The target is a SAF domain-containing protein.

Target sequence: MTLTSLLPSLRSSIPDPFVIDRWPEWTHPTTTDVIVSGVSLLRLVDLCDTPCVHIAAAVVPGTHGRPSDIEQSSVIVARVVETPRSGALVLDADISWVQAHTAEARLIGRASTRHSVPFALGDGTPLTLPEDITVGDLIAIPCRGAVCRRQLRAERAS

Starting minibinder sequence: FPRGVRAYVWQEGDLLLVRLIIDRLSAATRNAAVREARRQMRPVGLPFAISLDDPGDEPLPRNARRLN

Predicted structure:
């Protein structure tokens, strides 16, 4: 469809497009944040700490953002707690139990000019994030459905 | 609200925070609880953030109000 679909390196030179059908209603990115239904995710982290979840209406596919009356979508904000080796990433949330749209995961809290590369979570789940990701960074991840914070607890995964 | 859900709201500045406290509820019940919360909050006209939590998670603020 676009040049970025043909050449992945061009994608890292242009700000990643937002796939609005994968995020909740009325979501838009800023330089360092994502605003979901009028709610700043950075503000939510300040109020509630990580991991936190914001649940809003899902977008009806193909409608350019029309909110669903019946389906929910969630955004998880998690913090990077460890980078144990090149290409590996540990978050303070376990997303293996949720229907995460991992291709839409994005850094918030700061801007990066570095191109995006794949990282693997502990269970092998890939996230594509700027190569300069480090401990303390915040990652916003949209998910299908109404996610309960309990689903994100790592102790159940072991 | 569906059976087994306790719903609370409080305000931080112009933001409403809605916490839905559930215990081992199905995905269908979670969705129904969120839809009801959205239905009640929409007319207020302020942005609102909805979360689903377990009983015994973070304490509620003193100014939290019960919705059900």
């Amino acid at each position: 469809m676009t040049l970025t679909s043909l050449l992945p390196s061009l994608r890292s030179s242009i700000p990643d497009p937002f796939v609005i059908d994968r995020w909740p209603e009325w979501t838009h990115p800023t330089t360092t944040d994502v605003i979901v239904s009028g709610v700043s995710l950075l503000r939510l982290v300040d109020l509630c700490d990580t991991p936190c979840v914001h649940i809003a209406a899902a977008v009806v596919p193909g409608t350019h953002g029309r909110p669903s009356d019946i389906e929910q979508s969630s955004v998880i904000v998690a913090r990077v707690v460890e980078t144990p080796r090149s290409g590996a990433l540990v978050l303070d949330a376990d997303i293996s139990w949720v229907q995460a749209h991992t291709a839409e995961a994005r850094l918030i809290g700061r801007a990066s000019t570095r191109h995006s590369v794949p990282f693997a979570l502990g269970d092998g789940t890939p996230l594509t994030l700027p190569e300069d990701i480090t401990v303390g960074d915040l990652i916003a991840i949209p998910c299908r459905g109404a996610v309960c914070r309990r689903q994100l607890r790592a102790e159940r995964a072991s | 609200f569906p059976r087994g859900v306790r719903a609370y709201v409080w305000q931080e500045g112009d933001l409403l925070l809605v916490r839905l406290i559930i215990d081992r509820l199905s995905a269908a019940t979670r969705n129904a609880a969120v839809r009801e919360a959205r239905r009640q909050m929409r007319p207020v006209g302020l942005p609102f953030a909805i979360s689903l939590d377990d009983p015994g998670d973070e304490p509620l603020p003193r100014n939290a109000r019960r919705l059900n």

All structures and binding outcomes here are computed predictions, and none has been measured.

Trial 1. The thing to know about the binder swaps E12N+I22K is that they leave the predicted interaction about where it was. On the binder's first strand, N12 keeps the backbone hydrogen bond to target R43 and the contact with target L47, and adds a further hydrogen bond to R43. On the second strand, K22 loses the contact that isoleucine makes with target C148. Gains and losses may cancel, and the starting design remains the parent sequence, on which the next swaps are made.

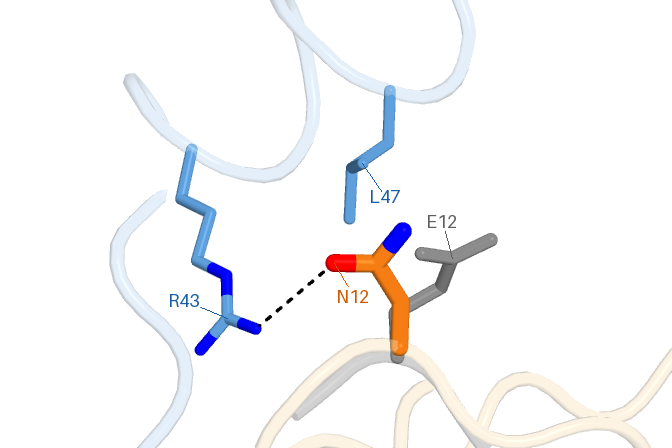
E12N beside target R43 and L47, with the old side chain in gray, the new one in orange and target residues in blue. The close-ups each come from a single predicted structure, whose polar contacts are dashed; the text goes by what most predictions agree on, which may be fewer bonds.

Trial 2. E12M versus the parent sequence: about equivalent in predicted binding. Methionine, like glutamate, rests against target L47 and keeps the backbone hydrogen bond to target R43. Neither contact needs a negative charge, which may explain the tolerance. The swap is not kept.

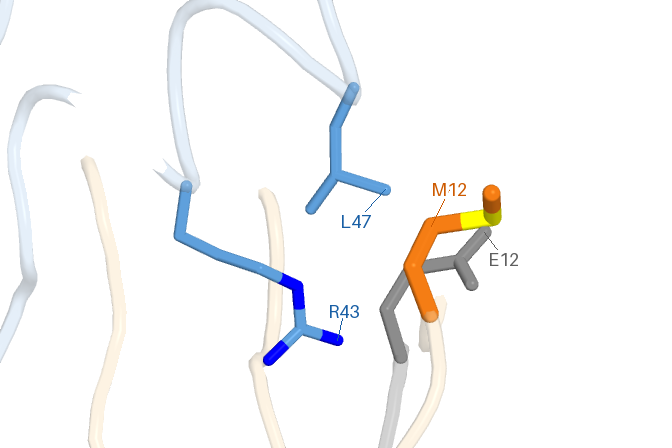
E12M with target R43 and L47.

Trial 3. It seems that R35A+A49L, placed in the parent sequence, is unfavorable to predicted binding. In the binder's helix, A35 loses the arginine's contact with target I70 and its hydrogen bond to that residue's backbone. On the third strand, L49 meets target L44 in place of V39 and H54, and neighboring binder I50 loses its backbone pairing with target I55. The larger side chain may push the strand out of place, but either swap could be responsible. Both are dropped.

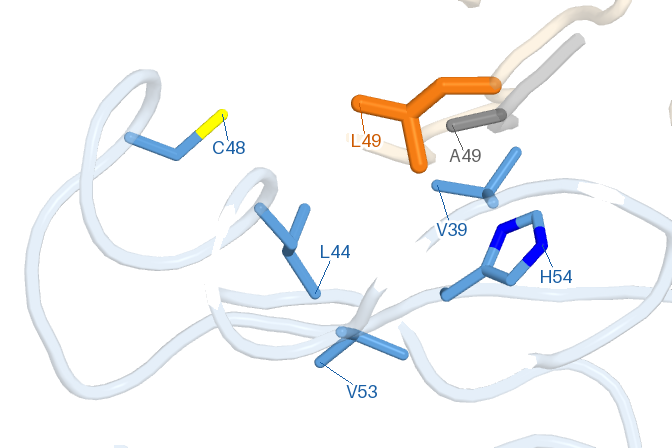
A49L among target V39, L44, C48, V53 and H54.

Trial 4. For E12R+I22F, predicted affinity is essentially flat. Binder R12 holds the same contacts with target R43 and L47 despite the reversed charge, and F22 takes over the isoleucine's place against target C148. Position 12 appears to care little about charge. The parent sequence stands.

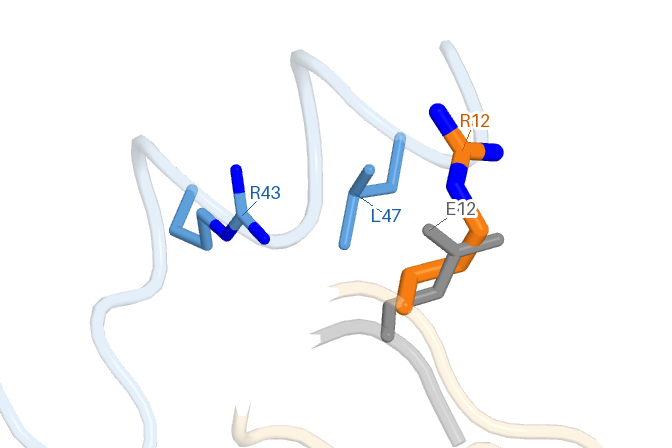
E12R next to target R43 and L47.

Trial 5. The R38F+L52P variant's engagement with the target is expected to fade. Binder L52 lies against target I55, A146 and C148 and forms a backbone-to-backbone hydrogen bond with target R149. P52 loses that bond and the A146 contact. Proline has no amide hydrogen and restricts the backbone, so it plausibly suits this strand poorly. However, binder F38 also trades target A57 for I55, A56 and Q72, so the proline's effect is not isolated. Neither swap is kept.

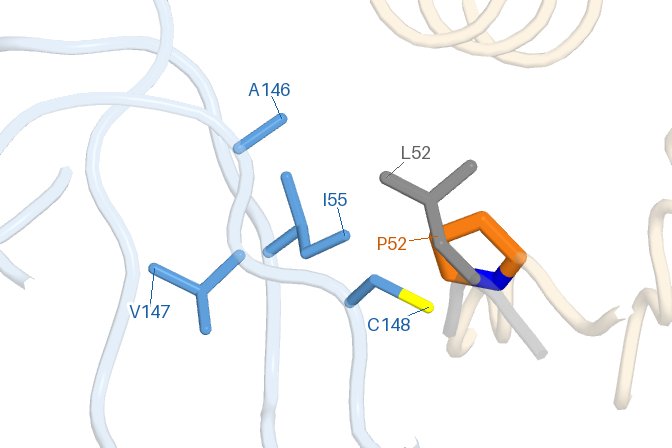
L52P with target I55, A146, V147 and C148.

Trial 6. In the V34L+R35Y variant, predicted recognition of the target is about equal to that of the parent sequence. Binder L34 touches target I55 and Q72, just as valine does. Y35 preserves the arginine's contact and hydrogen bond with target I70 and extends both to D69. Tyrosine seems able to do the same job along this target loop, but the extra contacts bring no clear advantage, and the pair is set aside.

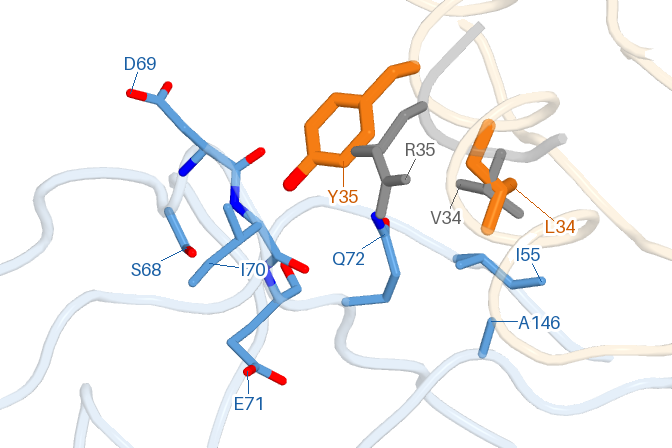
V34L and R35Y near target I55, D69, I70 and Q72.

Trial 7. The thing to know about D23V is that it leaves the modelled interaction essentially alone. Neither aspartate nor valine at this binder loop position makes a lasting contact with the target, so there is probably little to gain or lose. The parent sequence keeps D23.

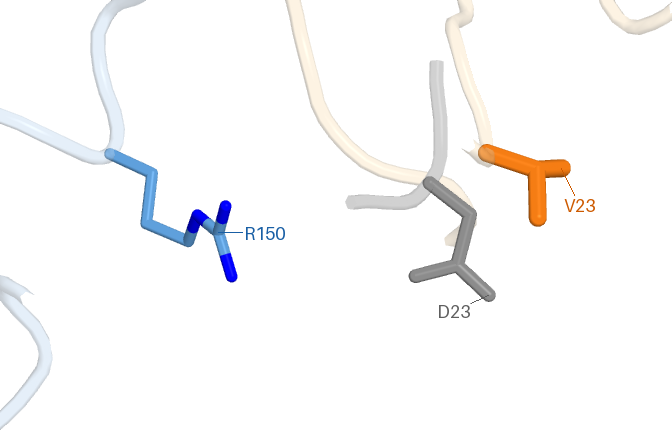
D23V shown with target R150.

Trial 8. E58R versus the parent sequence: stronger predicted binding. Binder E58 forms a salt bridge with target R149, whereas R58 lies against that arginine, bringing like charges together. Target R149 also loses its bridge to binder D53 and gains one to binder D57. Arginines can stack when an acidic group nearby offsets their charge, and that may happen here, although the contacts do not fully explain the gain. E58R is carried forward.

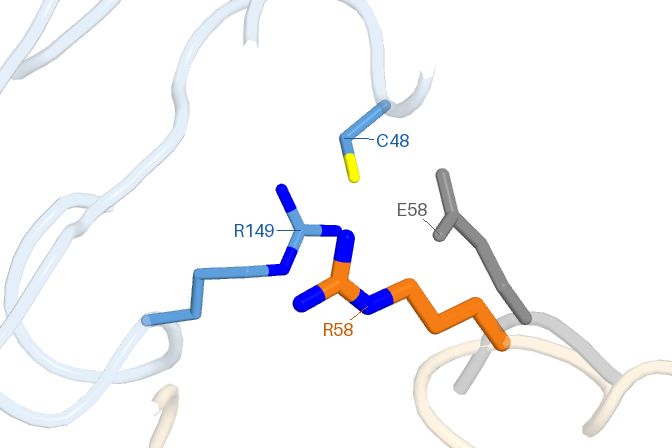
E58R with target C48 and R149.

Trial 9. It seems that L25M+L52I, added to the new parent sequence, favors binding in the prediction. Binder I52 keeps the backbone bond to target R149 and the contacts with I55 and C148, while letting go of A146. Binder D53 regains its salt bridge to target R149, and position 25 has no persistent target contact before or after. Isoleucine branches close to the backbone and favors strands, so it may steady this one, though the credit cannot be divided. Both swaps join the parent sequence.

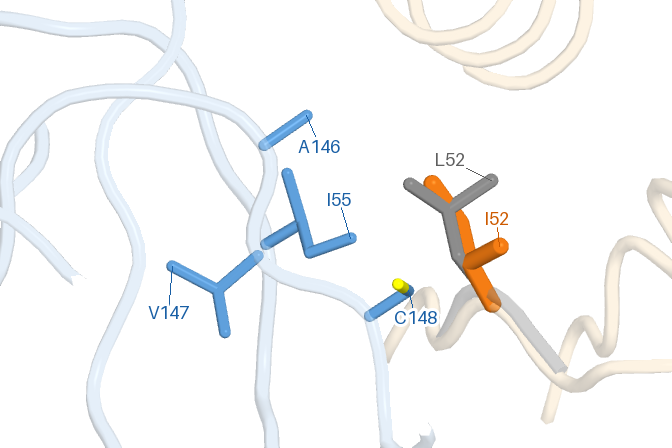
L52I beside target I55, A146, V147 and C148.

Trial 10. For I52W, predicted affinity goes down. Tryptophan retains the backbone bond to target R149, but leaves target I55 and lies along A146, V147 and C148. Binder R30 loses its hydrogen bond to the backbone of target A146, and binder D53 loses its salt bridge. Because this swap stands alone, the loss traces to position 52, where the large ring is probably too bulky. I52 stays.

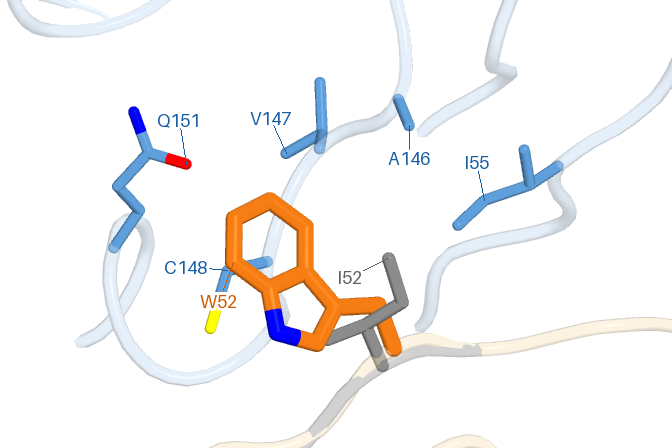
I52W among target I55, A146, V147, C148 and Q151.

Trial 11. The D54A+D57S variant's engagement with the target is predicted to remain steady. Binder A54 still touches target R150 but gives up the salt bridges to R150 and R153. S57 only grazes target R149, with which the aspartate forms a bridge. These loop charges seem to add little overall, perhaps because water competes for them. The parent sequence is unchanged.

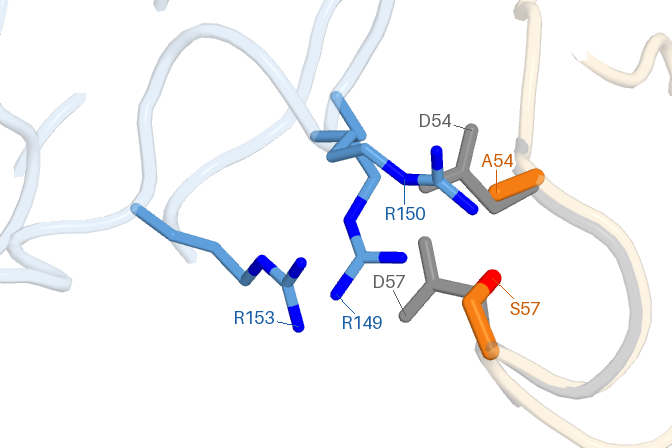
D54A and D57S with target R149, R150 and R153.

Trial 12. In the R38S+D54L variant, computed recognition of the target roughly matches that of the parent sequence. Serine at binder position 38 loses the salt bridge to target E25 and the contact with A57. L54 stays against target R150 without the aspartate's bridges, while binder D57 switches its bridge from target R149 to R150. That shift may compensate in part, or the lost bridges may again matter little. The pair is not adopted.

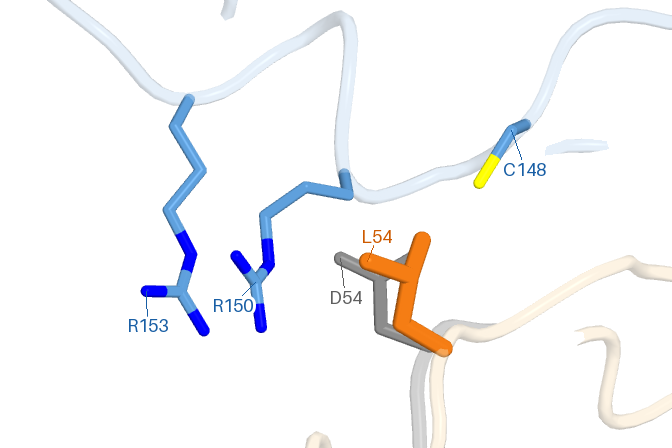
D54L near target C148, R150 and R153.

Trial 13. The thing to know about S51W+I52L is that it greatly weakens the predicted interaction. Binder S51 only brushes target V53 and I55, whereas W51 reaches target C48. Nearby, binder A49 loses target H54 and picks up L44, and binder D53 loses its bridge to target R149. L52 makes the same contacts as in the starting design, so suspicion falls mainly on the tryptophan, which may crowd the strand. That remains an inference, since S51W is not tried alone. Both swaps are rejected.

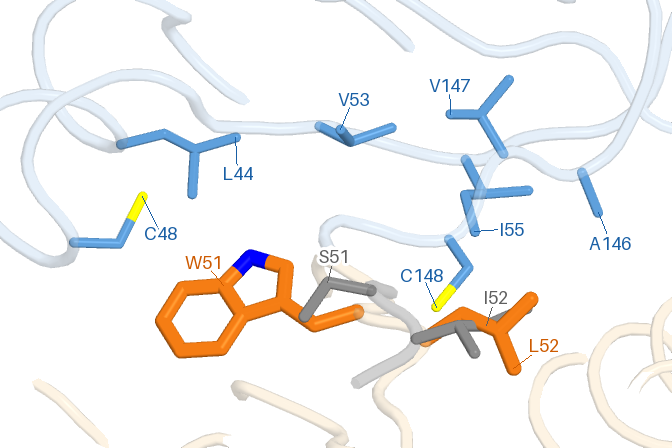
S51W and I52L with target L44, C48, V53, I55 and C148.

Trial 14. V34A+D54M versus the parent sequence: stronger, as modelled. Binder A34 keeps target Q72 but no longer reaches I55, and M54 lies against target R150 without the aspartate's salt bridges. Elsewhere, binder M25 now meets target R150 and Q151, and binder R30 gains a hydrogen bond to Q151. A smaller residue at 34 may let the helix settle differently, while methionine can cover the nonpolar stem of an arginine. Neither swap is isolated, and both are carried forward.

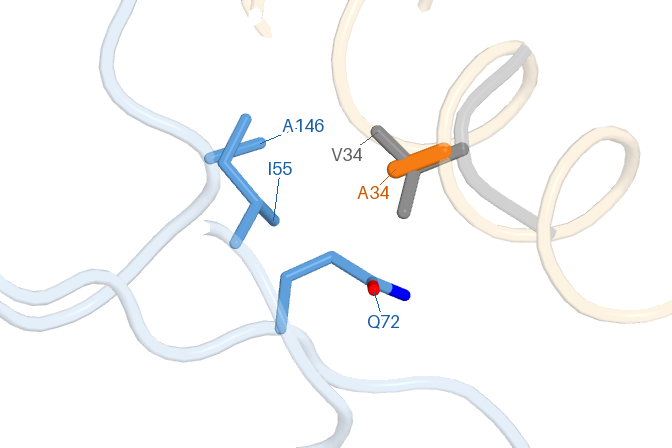
V34A beside target I55, Q72 and A146.

Trial 15. It seems that R38K+A49T, placed in this parent sequence, is of little consequence for predicted binding. Binder K38 preserves the salt bridge to target E25 but loses the arginine's contacts with A56, A57 and Q72. T49 keeps target L44, leaves V39 and forms a hydrogen bond to H54. Both are modest changes in size, which may be why they are tolerated. Neither is retained.

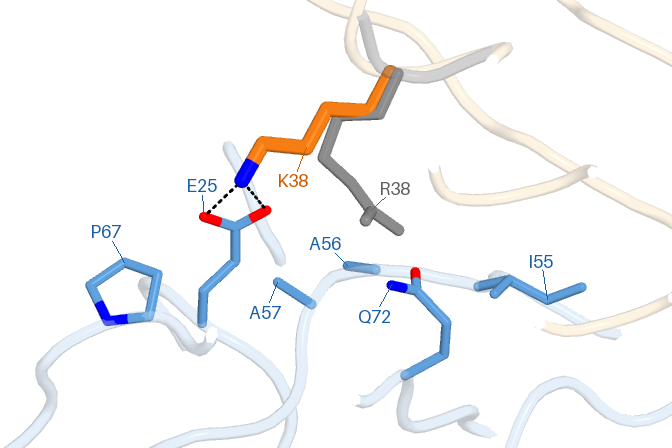
R38K with target E25, A56, A57 and Q72.

Trial 16. For M25Y+A34L, predicted affinity falls. Binder M25 spans target C148, R150 and Q151, whereas the stiffer tyrosine touches only C148. L34 regains target I55, but binder R30 loses its hydrogen bonds to target A146 and Q151, and binder N31 loses its bond to target I70. Leucine at 34 is tolerated in trial 6, in a different background, so the cost may come from the tyrosine, from giving up alanine, or from both. The parent sequence stands.

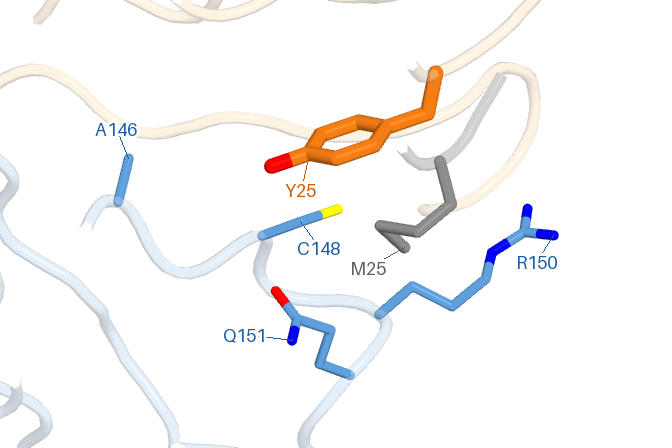
M25Y among target A146, C148, R150 and Q151.

Trial 17. The R30F+P47I variant's engagement with the target is expected to hold steady. Binder F30 replaces the arginine's hydrogen bonds to target A146 and Q151 with nonpolar contact at A146 and C148. I47 sits against target G38, as proline does. The ring may repay roughly what the hydrogen bonds provide, and the pair is not kept.

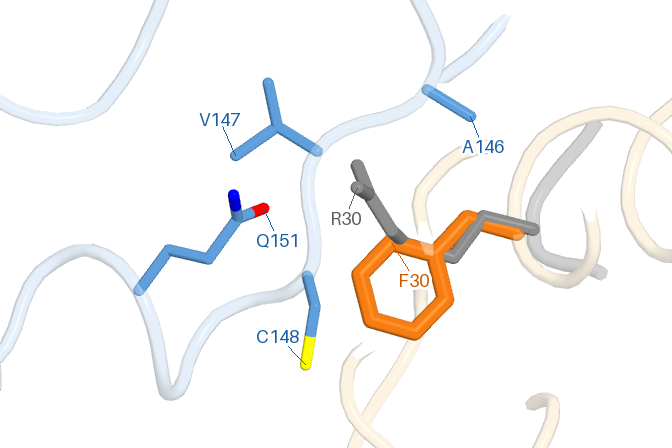
R30F with target A146, V147, C148 and Q151.

The best design of the series is therefore the parent sequence from trial 14, which carries L25M+V34A+L52I+D54M+E58R. It ranks far above the start in predicted binding, and its interface is modelled with confidence.

Final sequence: FPRGVRAYVWQEGDLLLVRLIIDRMSAATRNAAAREARRQMRPVGLPFAISIDMPGDRPLPRNARRLN

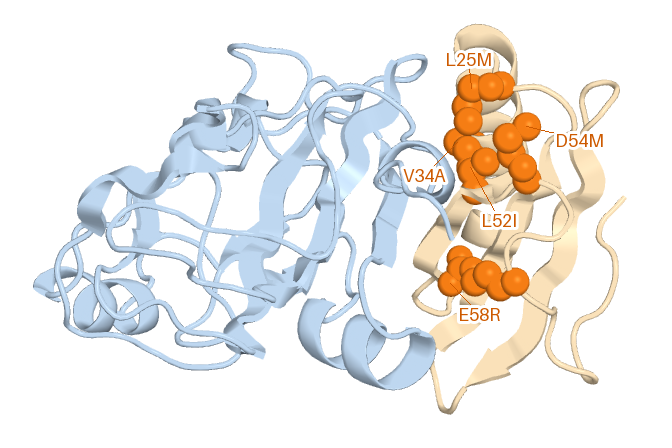
The whole final complex, with the target in pale blue, the binder in pale orange and the side chains that differ from the start as orange spheres.

What does this target want from a binder? The predictions favor an undisturbed third strand, with the backbones of binder I50 and I52 bonded to those of target I55 and R149. Position 52 suits a medium-sized aliphatic side chain, such as isoleucine, that touches both target I55 and C148. Small residues are favored nearby in the binder: alanine or threonine at 49, and serine at 51.

Around that strand, the predictions favor methionines at binder positions 25 and 54 against target R150, and alanine at 34 against target Q72, though each enters as part of a pair. Arginine at binder position 58, beside target R149, is favored on its own. Binder R30, N31, R35, R38 and R42 supply polar contacts from the helix, with room for alternatives at 30, 35 and 38. Binder positions 12, 22, 23 and 47 tolerate the swaps tried.

The predictions argue against tryptophan at binder position 52 and, less certainly because the swaps come in pairs, against proline at 52, tryptophan at 51, leucine at 49 and tyrosine at 25. Overall, they favor a well-fitted strand with close nonpolar contact over matching each target arginine with an acidic side chain.